The target was an Asp23/Gls24 family envelope stress response protein from Mycoplasmatota, possibly a single domain of it.

Target sequence: MIEELRNSLLEKISLIPGIYGFTSINSDESELLGKSEWDKSIIIIKGNNGLKINLAVIILFSINTKATIKEVSSLVEYFLTSNNLKLESLNIHVKGVKL

Starting antibody Fv: VH: QVQLPESGPRLVKPSETLSLTCSVSGESISTGRVSWTWIRQHPGKGLEWIGNISFRGGTEYSPSLKTRLTISIDTSKNQFYLRLNSATAADTAVYYCARFELGYTDDGVYQARMSVWGQGTTVTVSS VL: DIVMTQSPLSLPVTPGEPASISCRSSQSLLFSKGNNHLDWYLQKPGQSPQLLIYLASNRASGVPDRFSGSGSGTYFTLKISRVEAEDVGVYYCMQEFRIPRTFGQGTKVEIK

The site was mostly helical, spanning target residues around E11 to P17 and K70 to N84. Binder residues are marked HC (heavy chain) or LC (light chain) and numbered sequentially along each chain; unmarked residues are the target's. All structures and binding outcomes were computed, not measured.

## Mutant 1

The swaps HC Y110F, LC H37F and LC E96D were predicted to hurt binding badly. Without its hydroxyl, HC F110 lost the hydrogen bond to E71, though it still lay against S74, L75 and Y78. Both LC replacements kept their contacts with Y78. HC R56 also lost its hold on E11 and S14, so the cost may have been spread out.

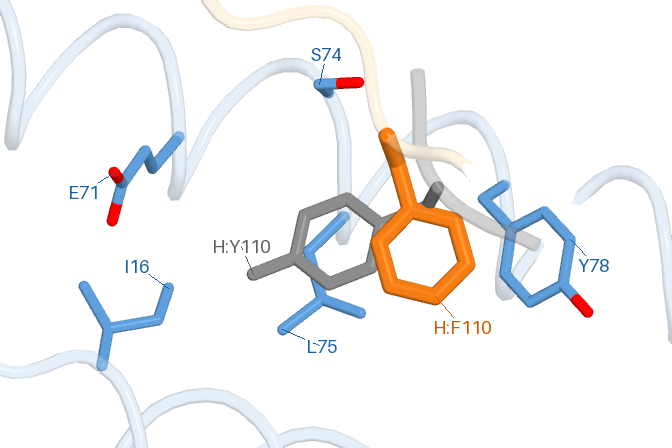
HC Y110F near target E71, S74, L75 and Y78, with the old side chain gray, the new one orange and target residues blue. In every panel, a dashed line is a polar contact in that particular model; the text follows the consensus of the predictions, so the two can differ.

## Mutant 2

For HC Y110F, LC E96D and LC I99S, the prediction was that binding went down. HC F110 again let go of E71, and the HC R33 salt bridge to E71 broke too. LC D96 still held Y78, but LC S99 lost the backbone hydrogen bond with S82. Fewer polar anchors plausibly explained the drop.

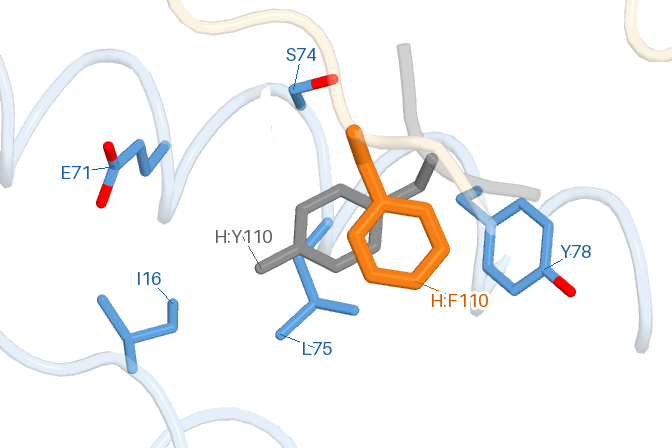
HC Y110F beside target I16, E71, S74, L75 and Y78.

## Mutant 3

With HC G108S, LC F97A and LC R98K, the antibody was expected to associate far less readily. HC S108 kept the backbone bond to S74. LC A97 only grazed T81, where the ring had rested, and LC K98 bonded to N84 without arginine's packing. Thinner coverage of this end of the helix may have been costly.

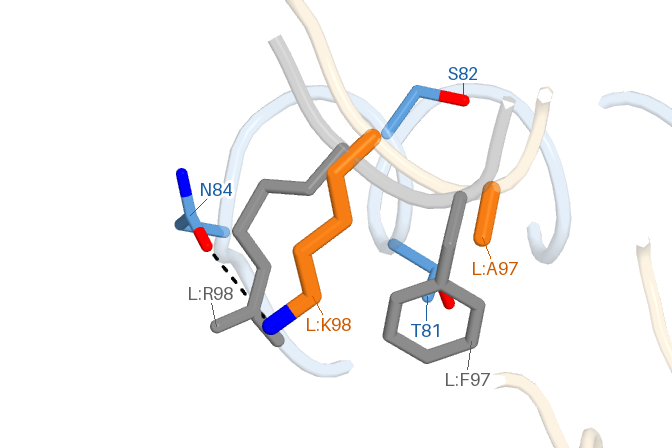
LC R98K and LC F97A near target T81, S82 and N84.

## Mutant 4

After HC R33K, HC Y110Q and LC F97S, the modelled grip loosened sharply. No reliable pose emerged, so new contacts could not be read. The swaps removed aromatic rings that had covered L75, Y78 and T81, and altered E71's salt-bridge partner; any of these could have mattered.

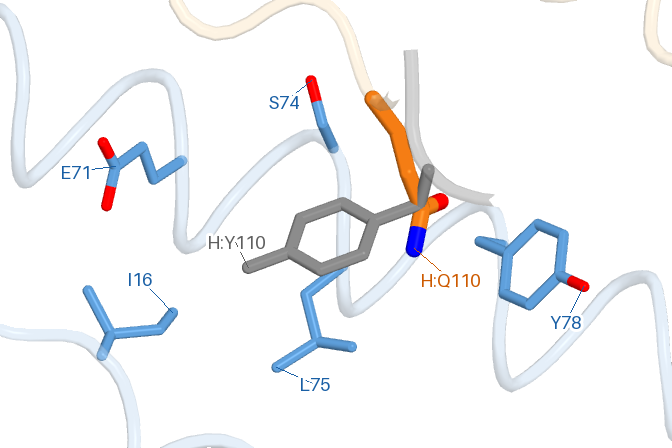
HC Y110Q with target E71, S74, L75 and Y78.

## Mutant 5

With HC G32Q, HC R33M and LC S32Y, the modelled complex seemed much more loosely bound. Its arrangement was too uncertain to interpret. Methionine could not replace the HC R33 salt bridge to E71, and tyrosine added bulk where LC S32 had bonded to E77, but neither effect was isolated.

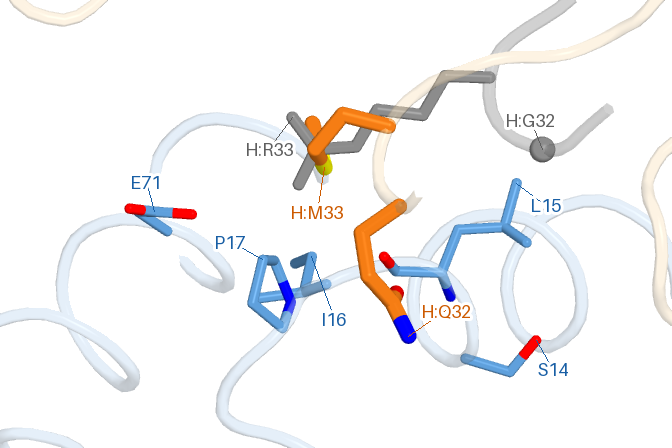
HC R33M and HC G32Q near target S14, L15, P17 and E71.

## Mutant 6

The swaps HC R56L, HC L102R and LC F97W hurt predicted binding severely. The antibody docked differently. HC R56 had touched E11, S14 and K35, whereas leucine settled against L5, F79, N83 and L85. HC R102 bonded to N84 instead of lying on Y78, and LC W97 found no stable partner. Exchanging polar and greasy side chains may have undermined the original fit.

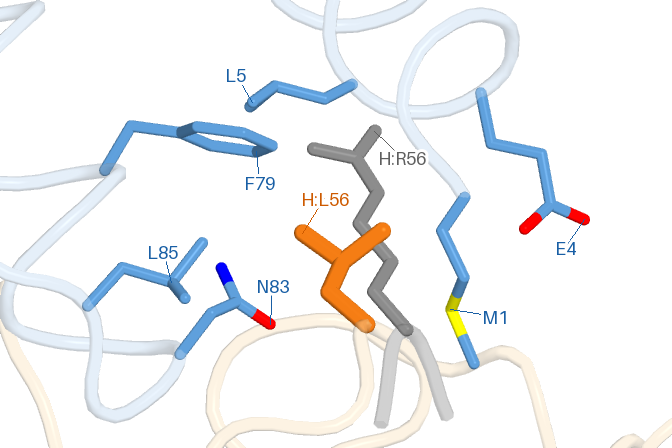
HC R56L near target L5, F79, N83 and L85, with the old binder overlaid on the new pose.

## Mutant 7

The computed call for HC R56S, HC Y104W and LC F31W was that binding fell steeply. HC S56 bonded to E11 but no longer reached S14 or K35. HC W104 spread from E71 onto I16 and L75, and LC W31 shifted from T81 toward S74 and E77, keeping Y78. E71 lost its bonds to HC R33 and HC Y110. The larger rings evidently did not make up for what was lost.

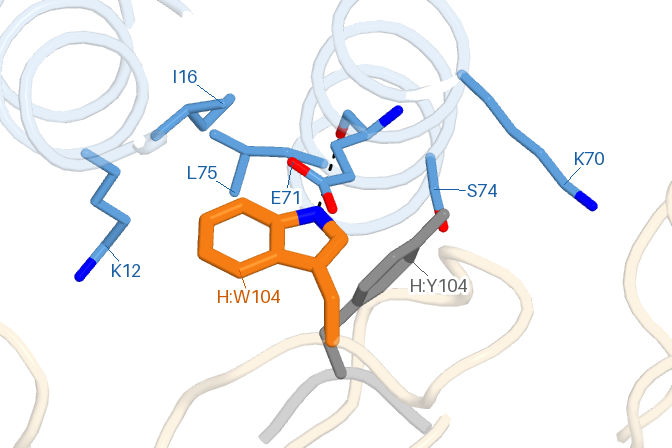
HC Y104W among target I16, K70, E71 and L75.

## Mutant 8

The mutant carrying HC Y104F, HC A112E and LC F31L was predicted to associate more readily, and became the best design so far. HC A112 had hardly reached Y78; glutamate packed and hydrogen-bonded there and formed a salt bridge with K12. HC F104 added I16 and L75 to its E71 contact, suiting that greasy patch. LC L31 kept Y78 and T81 and added E77.

The gain could not be assigned to one swap. HC R33 and HC Y110 again lost their bonds to E71, so those bonds appeared dispensable here.

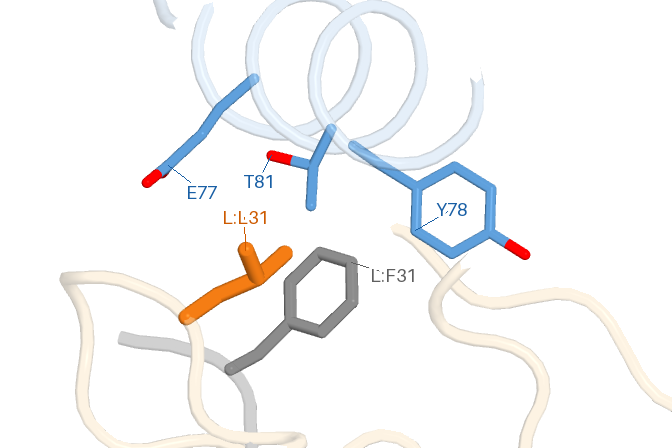
LC F31L against target E77, Y78 and T81.

## Mutant 9

With HC R33K, LC E96D and LC R98Q, the predicted grip neither tightened nor loosened appreciably, and the swaps were not kept. HC R33 had by now bonded to the L15 backbone, while lysine made no lasting contact. LC D96 preserved the bonds to Y78, and LC Q98 both bonded to and packed against N84, suggesting that N84 needed no positive charge.

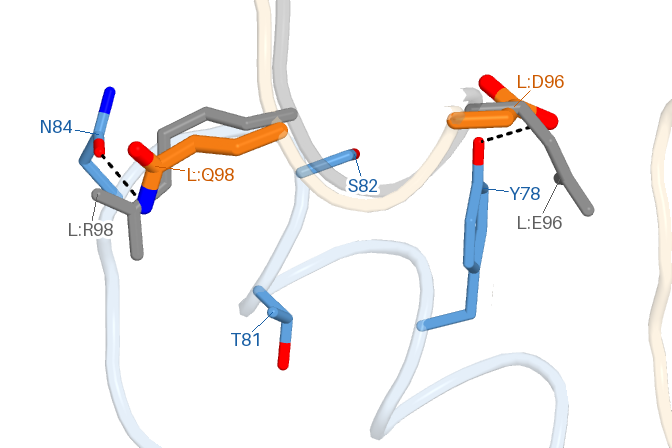
LC R98Q and LC E96D near target Y78 and N84.

## Mutant 10

With HC R33K, HC F104N and LC R101H, the computed complex seemed far more loosely bound. No dependable pose was found. HC R33K had just been tolerated, so suspicion fell on the others: small, polar asparagine replaced the ring covering I16 and L75, and histidine replaced an arginine that had bonded to Y78.

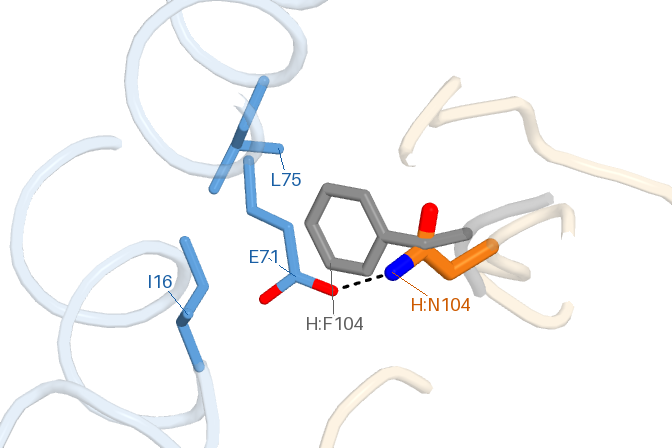
HC F104N with target I16, E71 and L75.

## Mutant 11

The swaps HC G58S, LC L31R and LC H37Y helped predicted binding, and all were carried forward in the new best design so far. Serine gave HC position 58, previously without a regular partner, a hydrogen bond to E11. LC R31 stayed against Y78 and added bonds to its backbone and to T81. LC Y37 packed on Y78 as histidine had, and HC E60 gained a salt bridge to K12. The added polar contacts probably outweighed the loss of LC F97 from T81 and LC R101 from Y78.

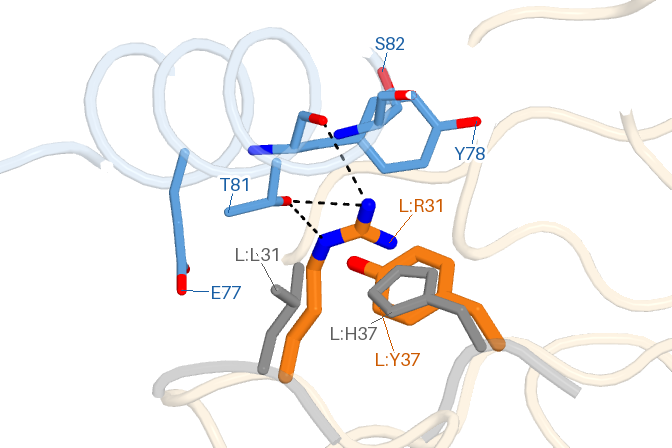
LC L31R and LC H37Y around target E77, Y78 and T81.

## Mutant 12

For LC R31L, LC E96D and LC I99L, predicted binding was about flat, and the best design so far stood. LC L31 traded arginine's hydrogen bonds for packing along E77, Y78 and T81. LC D96 still bonded to Y78, and LC L99 kept the S82 backbone bond while adding packing. Arginine therefore did not look essential at LC position 31.

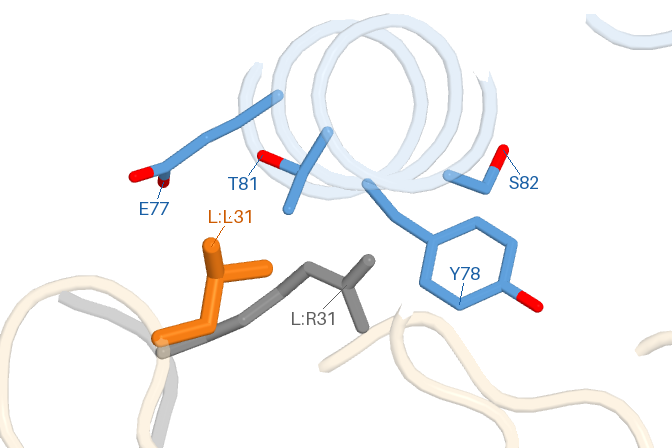
LC R31L beside target E77, Y78 and T81.

## Mutant 13

The HC R33W, LC R31W and LC E96N mutant was expected to associate less readily than the best design so far. HC W33 kept the L15 backbone bond and LC N96 still bonded to Y78. LC W31, however, left Y78 and T81 for S74 and E77. The HC E60 bridge to K12 and the HC E112 bond to Y78 also vanished, perhaps because the bulky rings shifted the fit.

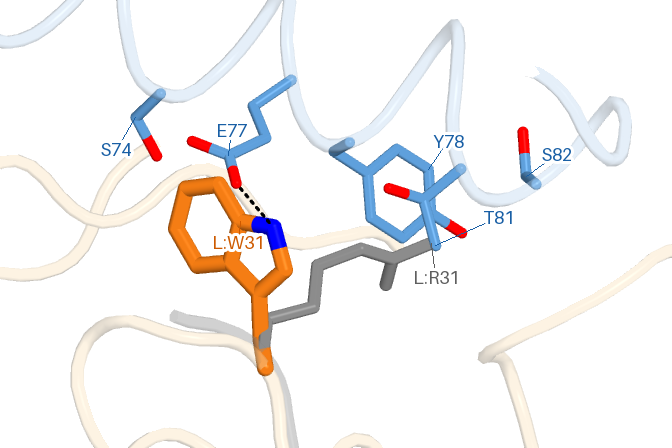
LC R31W near target S74, E77, Y78 and T81.

## Mutant 14

After HC G32F, HC V109A and HC Y110F, the modelled grip loosened. HC F32 rested on L15, which glycine had only brushed, HC A109 stayed marginal at S74, and HC F110 matched tyrosine's contacts. LC E96 lost its packing on Y78, but the contacts did not clearly explain the decline.

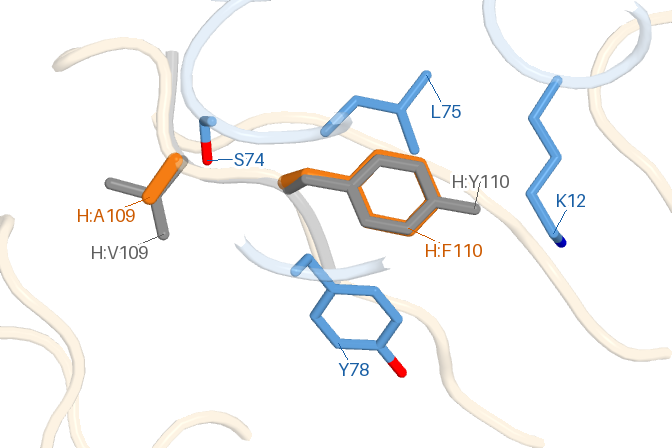
HC Y110F and HC V109A near target S74, L75 and Y78.

## Mutant 15

With HC G32R, HC D107N and LC Y37W, the predicted complex seemed more loosely bound. HC R32 gained bonds to the S14 and L15 backbones, and LC W37 stayed on Y78. HC N107 lost the backbone bond to K70, and the HC E60 bridge to K12 disappeared. Weaker engagement of these lysines may have outweighed the gains.

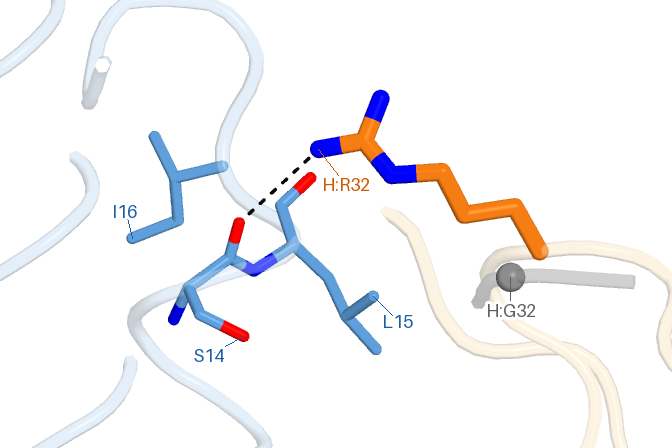
HC G32R beside target S14, L15 and I16.

## The final design

Mutant 11 was the best overall, with a confidently modelled interface and far better predicted binding than the start. It carried HC G58S, HC Y104F, HC A112E, LC F31R and LC H37Y.

Final sequence: VH: QVQLPESGPRLVKPSETLSLTCSVSGESISTGRVSWTWIRQHPGKGLEWIGNISFRGSTEYSPSLKTRLTISIDTSKNQFYLRLNSATAADTAVYYCARFELGFTDDGVYQERMSVWGQGTTVTVSS VL: DIVMTQSPLSLPVTPGEPASISCRSSQSLLRSKGNNYLDWYLQKPGQSPQLLIYLASNRASGVPDRFSGSGSGTYFTLKISRVEAEDVGVYYCMQEFRIPRTFGQGTKVEIK

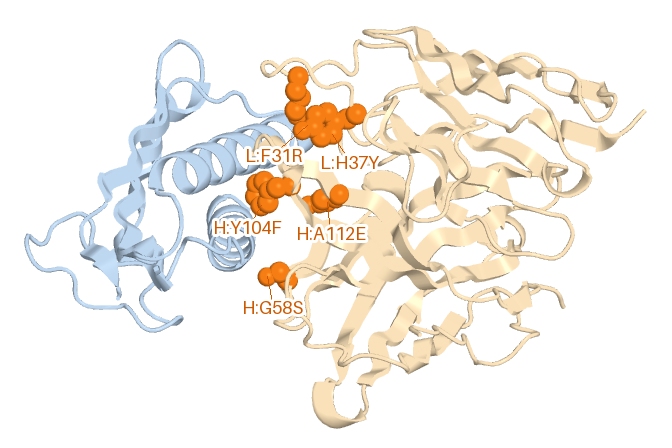
The final complex, with the target pale blue, the binder pale orange and side chains changed from the start as orange spheres.

## What the target wanted

Swaps always came in groups, so these preferences were inferred. The predictions favored surrounding Y78 with aromatic HC Y110 and LC Y37, acidic HC E112, glutamate or aspartate at LC 96, and arginine or leucine at LC 31. They favored phenylalanine at HC 104 over I16 and L75, glutamates at HC 60 and 112 for K12, and serines at HC 54 and 58 for E11, with HC R56 alongside. At the edges, LC S32 bonded to E77, arginine or glutamine at LC 98 served N84, and isoleucine or leucine at LC 99 preserved the S82 backbone bond.

The predictions disfavored mutants that replaced HC G32, HC R56, HC Y110 or LC F97, put asparagine at HC 104, or put tryptophan at LC 31. Extra bulk did not pay in the combinations tried; the favored designs paired moderate hydrophobic packing with charges and hydrogen bonds matched to the target.